Our target was the protein-export protein SecB from Alphaproteobacteria: MSESFIHLNQGVQLNISAQYIKDFSFENPRAPTSLKLQHLQPSIKVNVDVEANKIYNNEEIFEVILKIRANAKTLESPLFLADLSYAGIFKLQKIEKTDTKTLLLTECPRLLFPFAREILANTTINGGFPPLVIQPIDFSAMYQQKIQSP

We began with this 73-residue minibinder: MKYRFNLDLEVEYSREEMELFAAFMRRLRARLRAAGYSEEEIERIARRARRAFAEEMGGNITKVLSIYIEDED

Modelled complex:
Amino acid sequence: MSESFIHLNQGVQLNISAQYIKDFSFENPRAPTSLKLQHLQPSIKVNVDVEANKIYNNEEIFEVILKIRANAKTLESPLFLADLSYAGIFKLQKIEKTDTKTLLLTECPRLLFPFAREILANTTINGGFPPLVIQPIDFSAMYQQKIQSP
Amino acid sequence: MKYRFNLDLEVEYSREEMELFAAFMRRLRARLRAAGYSEEEIERIARRARRAFAEEMGGNITKVLSIYIEDED
Repeated sequence: MSESFIHLNQGVQLNISAQYIKDFSFENPRAPTSLKLQHLQPSIKVNVDVEANKIYNNEEIFEVILKIRANAKTLESPLFLADLSYAGIFKLQKIEKTDTKTLLLTECPRLLFPFAREILANTTINGGFPPLVIQPIDFSAMYQQKIQSP
Repeated sequence: MKYRFNLDLEVEYSREEMELFAAFMRRLRARLRAAGYSEEEIERIARRARRAFAEEMGGNITKVLSIYIEDED
């Protein structure tokens, strides 16, 4: 099956040649009691970390890792913890001058996010919780907000 | 070469939607048992129903707590 190329407005074509779970853990420390507590509205802290590493010095091929850590608590006690590292191999074909760092930290995680989101939803379902489906993150907007910070 | 971008977020489930989901799942399982489905079949159907729920209902980002960008060339 041929890999699809994504043409960006910045004159770059982006190819995803591989995707994989690099690391994943799920903890349900109060099971089975947690099954009775799922009706409570938990507080969920979500950390999203995007790490981009160049694989080869003479090629524009990168591993981008989308790490999502979700820590759910109710009444100050842990309910569940999910820690997913979901990765993709990206090849950039530059047609014009482009900001590689911005692409790797915004567009690449945006493309990976739906897959990571499904994994987290499936895992929380299997843990006996309502599915955790994080609404889409606007990586570009949040990145731009930070680089324009006073 | 290594680039990093980090976000800390707060996410919440809708209480009303969680309660509706729990009630729906209870009724679904009861109906399937009455129709003679095995517990294995019921769990497969229930898993599919949970996934359909997830596609329509999701946790909303309610607060952005911090944003961090790091360069390590």

The site centred on a target strand running from Ile44 to Lys54, which paired backbone to backbone with the binder's first strand. The binder's Tyr3, Phe5 and Leu7 reached into a largely hydrophobic surface around the target's Leu105, Phe139 and Met142. Further along, the binder's two helices met a target loop at Pro130 and Pro131, and its second strand hydrogen-bonded to the target's Val133 and Gln135.

Nothing here was measured: the structures and binding effects were all computational predictions. In each round, a script mutated the best design so far, the incumbent.

For the M18L/L65P variant in round one, we'd have expected weaker binding than the starting design's. The binder's Met18 had rested on the target's Pro130, and its Leu65 on Lys45, but the variant could not be placed reliably. Proline lacks a backbone NH and may have disrupted the second strand, although this round could not separate the two mutations.

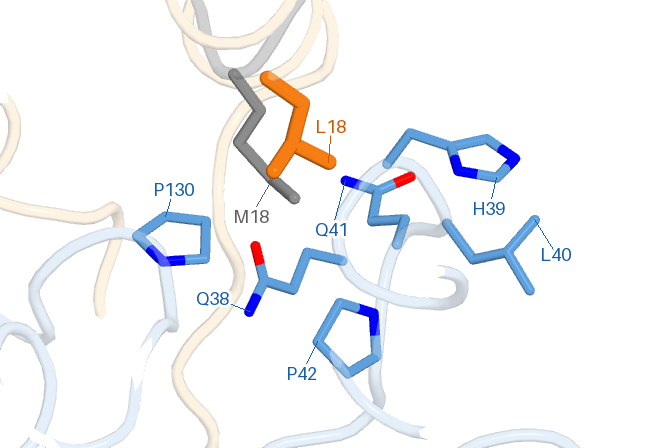
M18L is shown near the target's Gln41 and Pro130, with the old side chain gray, the new one orange and target residues blue. Dashes in these pictures mark polar contacts in a single prediction; the text follows the consensus of the predictions, so the two can differ.

In round two, N6I/F21Y was evaluated for binding, and the prediction was favorable. On the first strand, Ile6 traded asparagine's hydrogen bonds to the target's Asn47 and Asp49 for packing against Asp49. On the first helix, Tyr21 reached the target's Pro130, where phenylalanine had made no lasting contact. Isoleucine suits strands and aromatic rings stack well on proline, so either could have helped. This became the incumbent.

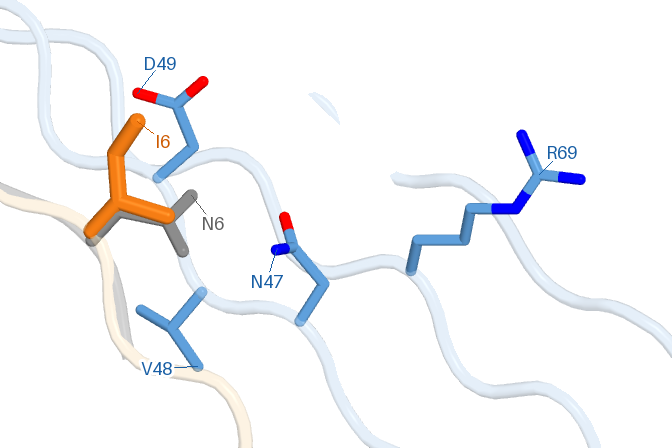
N6I is shown beside the target's Asn47, Val48 and Asp49.

Round three brought L7E/Y21L, and predicted binding worsened sharply. The binder's Leu7 had nestled against the target's Phe139 and Met142, and its Tyr21 against Pro130; now no dependable arrangement emerged. Burying a charge among hydrophobic side chains was a likely cost, and losing the ring may have added to it.

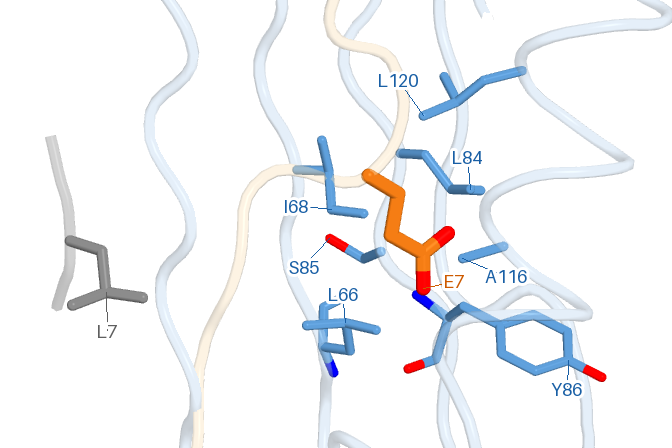
L7E, laid onto the earlier design's pose, is shown with the target's Leu66, Ile68 and Tyr86.

For L9V/N60S in round four, expected binding was on par with the incumbent's. The binder's Val9 kept the backbone bond to the target's Val46, while its side chain leaned on Val46 instead of Ile137. On the second strand, Asn60 had only grazed the target's Gln135, and serine found no regular partner. As with any tie, the incumbent stayed.

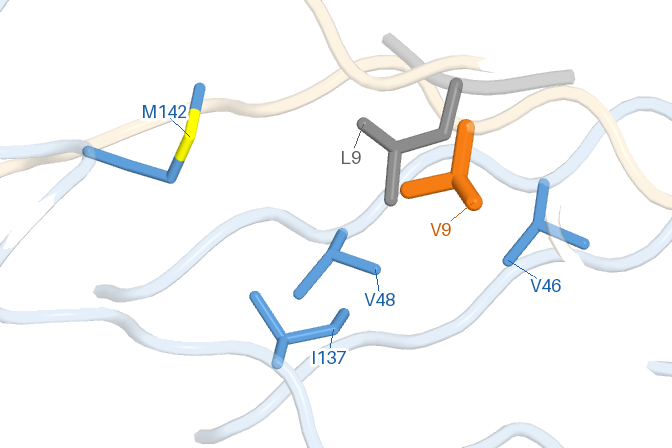
L9V is shown among the target's Val46, Val48, Ile137 and Met142.

M1G/E12N was assessed in round five, and the computed call was neutral. The binder's Met1 had lain against the target's Lys54 and Phe62, with a backbone bond to Lys54, whereas glycine merely brushed the strand's end. Binder position 12 was marginal before and after. Those terminal contacts apparently counted for little.

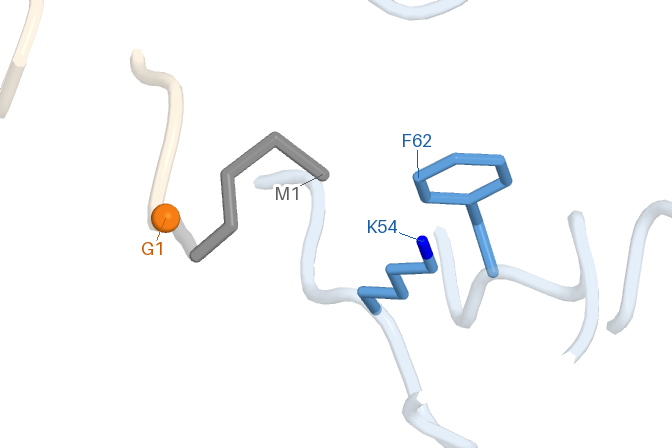
M1G is shown next to the target's Lys54 and Phe62.

Round six turned to L9Y/L65Q, and modelled binding fell steeply. The binder's Leu9 had touched the target's Ile137, and its Leu65 had touched Lys45, but the variant had no trustworthy fit. Tyrosine may have been too bulky there, or glutamine too polar to replace leucine; the pair left that open.

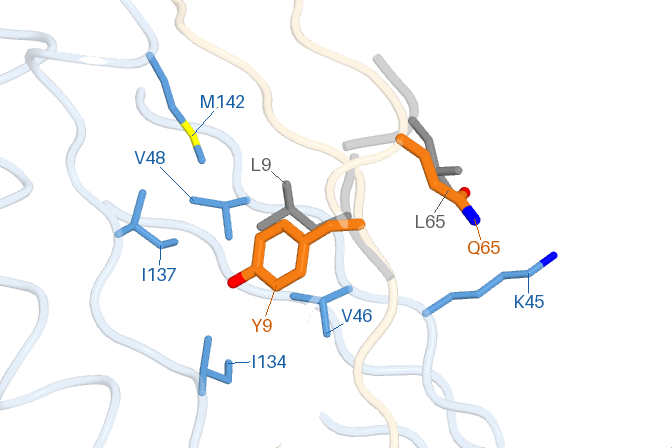
L9Y/L65Q is shown with the target's Lys45, Val46, Ile134 and Ile137.

With D8L/I61P in round seven, binding was expected to be weaker than the incumbent's. The binder's Leu8 still touched the target's Asn47 but could not make aspartate's hydrogen bond. Its Pro61, like the isoleucine before it, only skimmed the target's Gln135. Elsewhere, the binder's Met18 and Met57 left the target's Pro130 and Pro131, though other contacts formed. The missing bond and a proline in the strand were both plausible causes.

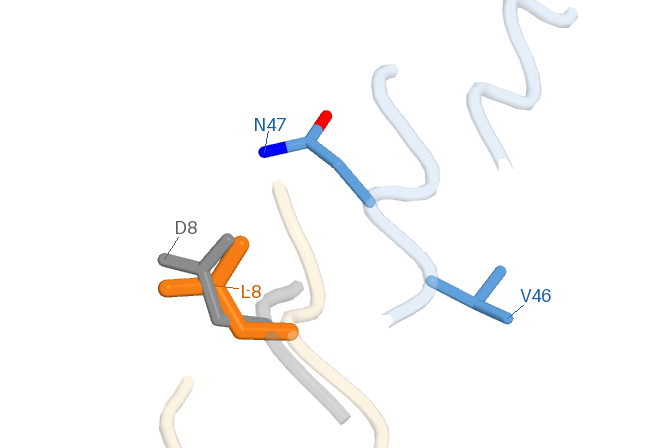
D8L is shown beside the target's Val46 and Asn47.

Round eight examined Y13F, and the prediction was neutral. At the end of the first strand, Tyr13 had hydrogen-bonded to the target's backbone at Pro131 and Leu132. Phenylalanine, lacking the hydroxyl, gave up those bonds but stayed against the target's Ile44 and Leu132. The ring seemed to matter more than the hydroxyl.

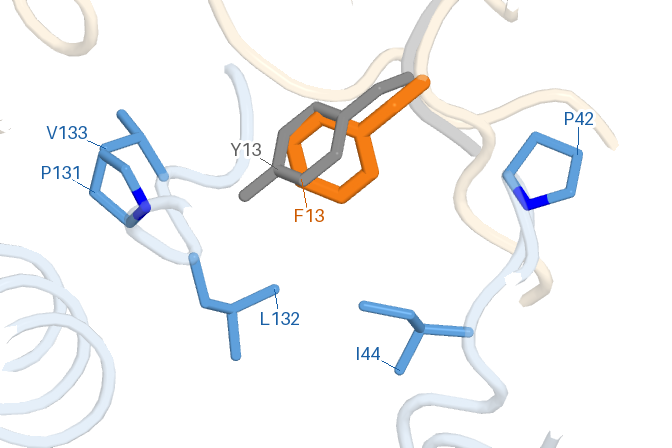
Y13F is shown among the target's Pro42, Ile44, Pro131 and Leu132.

In round nine it was L9A/R50P, and predicted binding became far worse. The binder's Leu9 had met the target's Ile137, and its Arg50 had lain along Ile125; afterwards the complex could not be modelled with confidence. Alanine could have left a cavity, and proline could have broken the second helix.

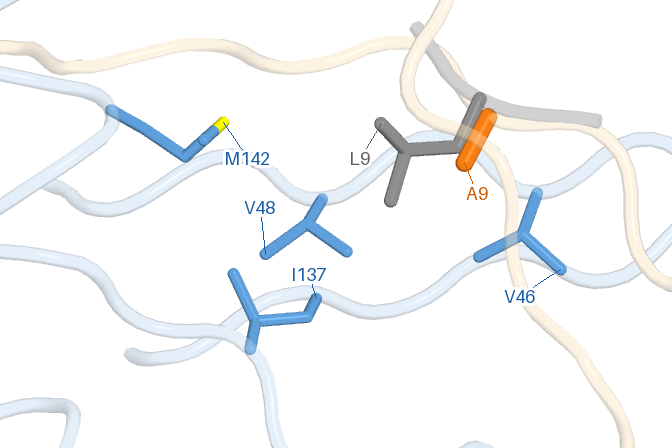
L9A is shown with the target's Val46, Val48, Ile137 and Met142.

For M1I in round ten, we'd have expected binding much like the incumbent's. Isoleucine lost methionine's hold on the target's Lys54 and Phe62, leaving only glancing contact. Together with the glycine result, this suggested an undemanding first position.

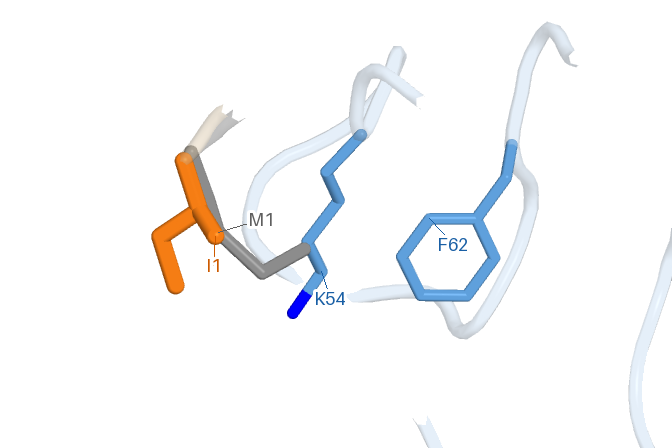
M1I is shown near the target's Lys54 and Phe62.

G59A was evaluated in round eleven, and the computed call was strongly favorable. Alanine kept glycine's backbone bonds from the second strand to the target's Val133 and Gln135. The gains lay elsewhere: the binder's Tyr21 hydrogen-bonded to the target's Gln38, and its Arg50 bonded to the backbone of Ile125 and touched Gly128. Local contacts did not explain so large an effect, but alanine is less flexible than glycine and may have steadied the paired backbone. G59A joined the incumbent.

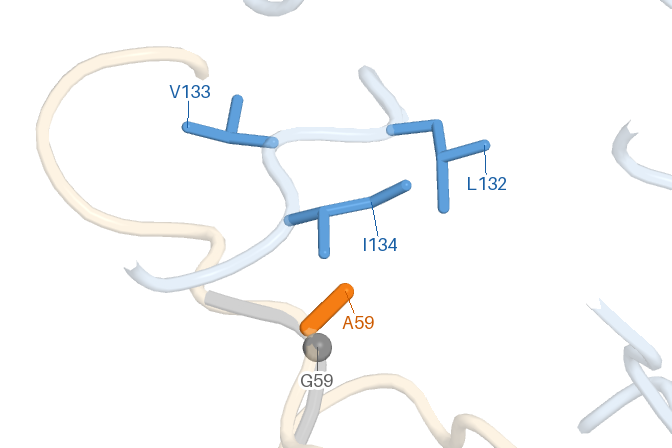
G59A is shown beside the target's Leu132, Val133 and Ile134.

Round twelve brought V11Y/A59H, and modelled binding worsened greatly. The binder's Tyr11 stayed paired with the target's Ile44 but exchanged contact with Val46 for Ile134. Its His59 hydrogen-bonded to the target's Arg117 and touched Gln135 and Pro136, yet lost the backbone bonds to Val133 and Gln135. The new contacts probably could not repay that loss, though tyrosine's bulk may also have hurt.

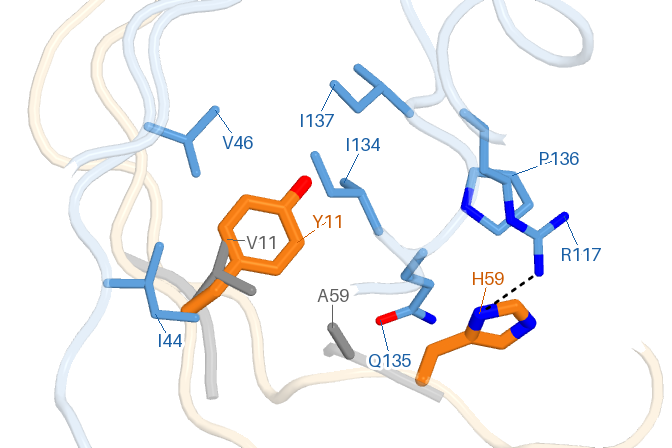
V11Y/A59H is shown with the target's Ile44, Arg117, Ile134 and Gln135.

For D8N/L9V in round thirteen, expected binding matched the incumbent's. The binder's Asn8 preserved the hydrogen bond to the target's Asn47, suggesting that it needed no charge. Its Val9 again kept the backbone pairing with the target's Val46 and added side-chain contact there, with no evident benefit.

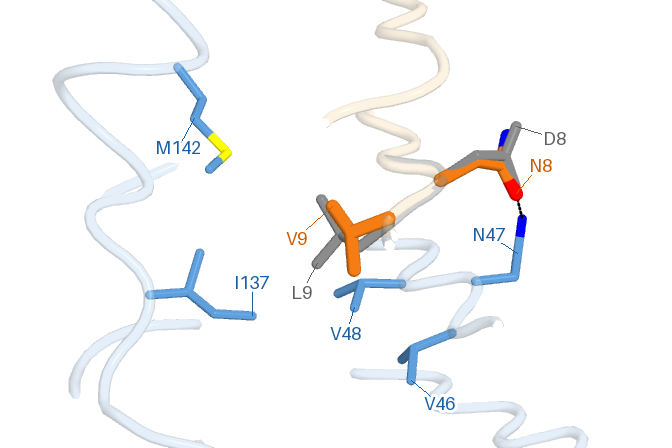
D8N/L9V is shown along the target's Val46, Asn47 and Val48.

Round fourteen assessed Y21S, and the prediction was strongly unfavorable. The binder's Tyr21 had covered the target's Pro130 and bonded to Gln38; serine held neither. Its helix neighbours let go too, Met18 of the target's His39 and Pro130, and Ala22 of His39. This single mutation suggested that the large ring anchored the first helix against the target's loops.

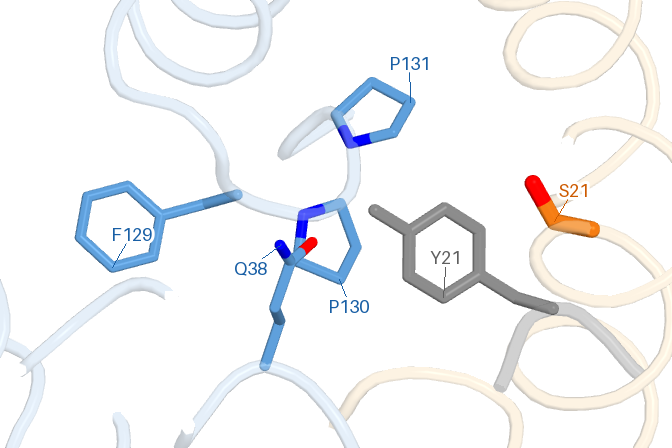
Y21S is shown near the target's Gln38, Phe129, Pro130 and Pro131.

In round fifteen it was A22I/G58T, and predicted binding improved. On the first helix, Ile22 kept alanine's contact with the target's His39. In the binder's loop, Thr58 settled against the target's Gln135, which glycine had scarcely reached, and the binder's Ile61 gained packing and a backbone hydrogen bond there too. Its Tyr21 lost the bond to the target's Gln38. A closer fit around Gln135 was a plausible reason, although neither mutation was tested alone. Both were carried forward.

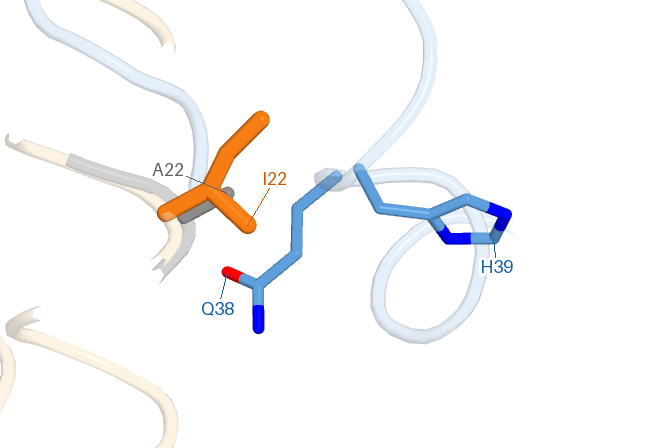
A22I is shown beside the target's Gln38 and His39.

For Y3F/A59P in round sixteen, we'd have expected far weaker binding than the incumbent's. The binder's Phe3 reproduced tyrosine's contacts with the target's Ala52, Lys101, Leu104 and Leu105. Its Pro59 touched the target's Leu132 and Val133 but lost the backbone bonds to Val133 and Gln135, and the second helix shed contacts as well. Suspicion therefore fell mainly on proline, which has no amide hydrogen to donate.

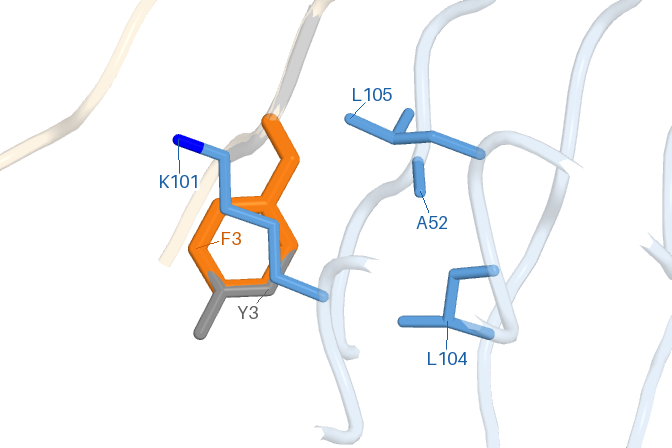
Y3F is shown among the target's Ala52, Lys101, Leu104 and Leu105.

V11I was evaluated in round seventeen, and the computed call was neutral. Isoleucine retained valine's backbone bond to the target's Ile44 and its packing with Ile44 and Val46, and also reached Ile134. There seemed to be room for an extra methyl group, but little reward for it.

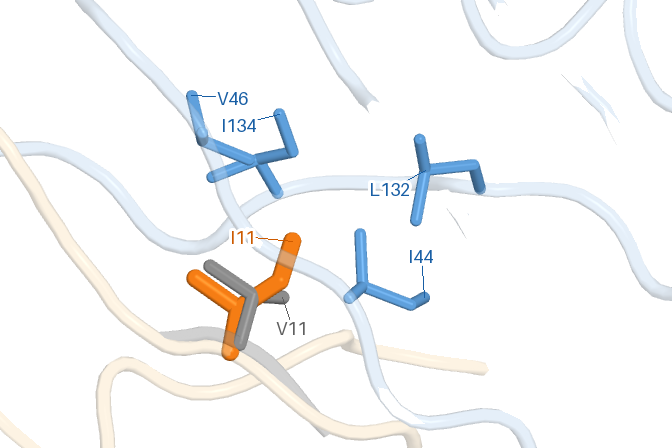
V11I is shown with the target's Ile44, Val46, Leu132 and Ile134.

Round eighteen turned to F5L/R51F, and modelled binding held. The binder's Leu5 kept the backbone bond to the target's Val50 and contact with Leu105, but no longer reached Phe139, Met142 or Tyr143. On the second helix, Phe51 stayed against the target's Ile125 without arginine's hydrogen bond to Asn122. The contacts did not explain why those losses cost so little.

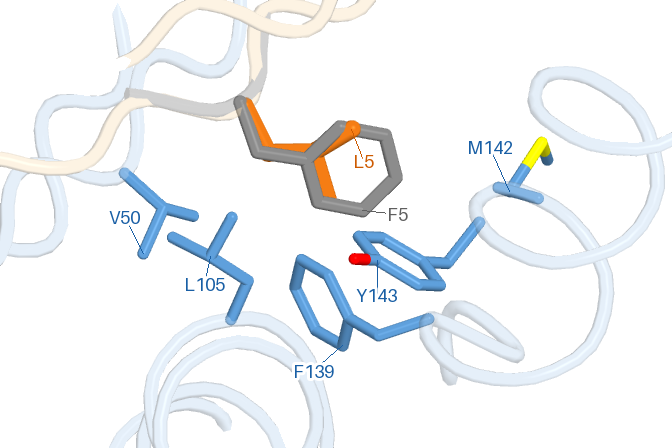
F5L is shown among the target's Leu105, Phe139, Met142 and Tyr143.

For M18L in round nineteen, expected binding was level with the incumbent's. Leucine kept methionine's contact with the target's Pro130 and added Gln41, as a similarly sized hydrophobic residue might. That pointed to L65P as the likelier problem in round one, although the surrounding design had since changed.

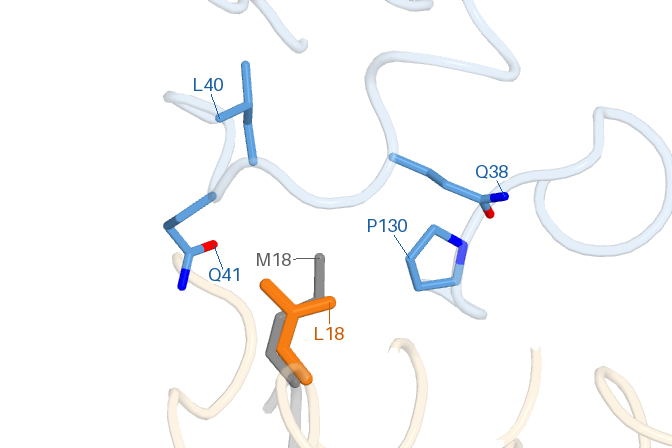
M18L is shown near the target's Gln38, Leu40, Gln41 and Pro130.

The best design overall was thus the incumbent from round fifteen, carrying N6I/F21Y/A22I/G58T/G59A. It had a confidently modelled interface and was predicted to bind far better than the start.

Its sequence was: MKYRFILDLEVEYSREEMELYIAFMRRLRARLRAAGYSEEEIERIARRARRAFAEEMTANITKVLSIYIEDED

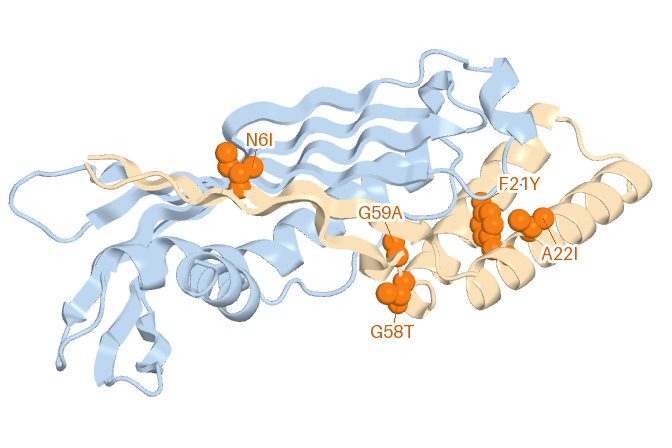
The whole final complex is shown with the target pale blue, the binder pale orange and side chains that differ from the start as orange spheres.

So what did this target want? The predictions favored backbone pairing in two places: the binder's first strand along the target's Ile44 to Lys54, and binder position 59 against the target's Val133 and Gln135. Alanine served best at 59, and variants with histidine or proline lost that pairing. They also favored a large aromatic residue at binder position 21, with tyrosine over the target's Pro130. Isoleucine at 6 and 22 and threonine at 58 belonged to improved designs, though each arrived with a partner.

Along the binder's first strand, the favored pattern was aromatic rings at 3 and 13, phenylalanine or leucine at 5, medium-sized aliphatic side chains at 7, 9 and 11, and a hydrogen-bonding residue at 8 for the target's Asn47. Binder positions 1, 12 and 60 appeared forgiving.

The clearest thing to avoid was shrinking the binder's Tyr21 to serine. With less certainty, because the mutations came in pairs, the predictions also disfavored a charge at 7, tyrosine at 9 or 11, alanine at 9, and proline within the second strand or second helix.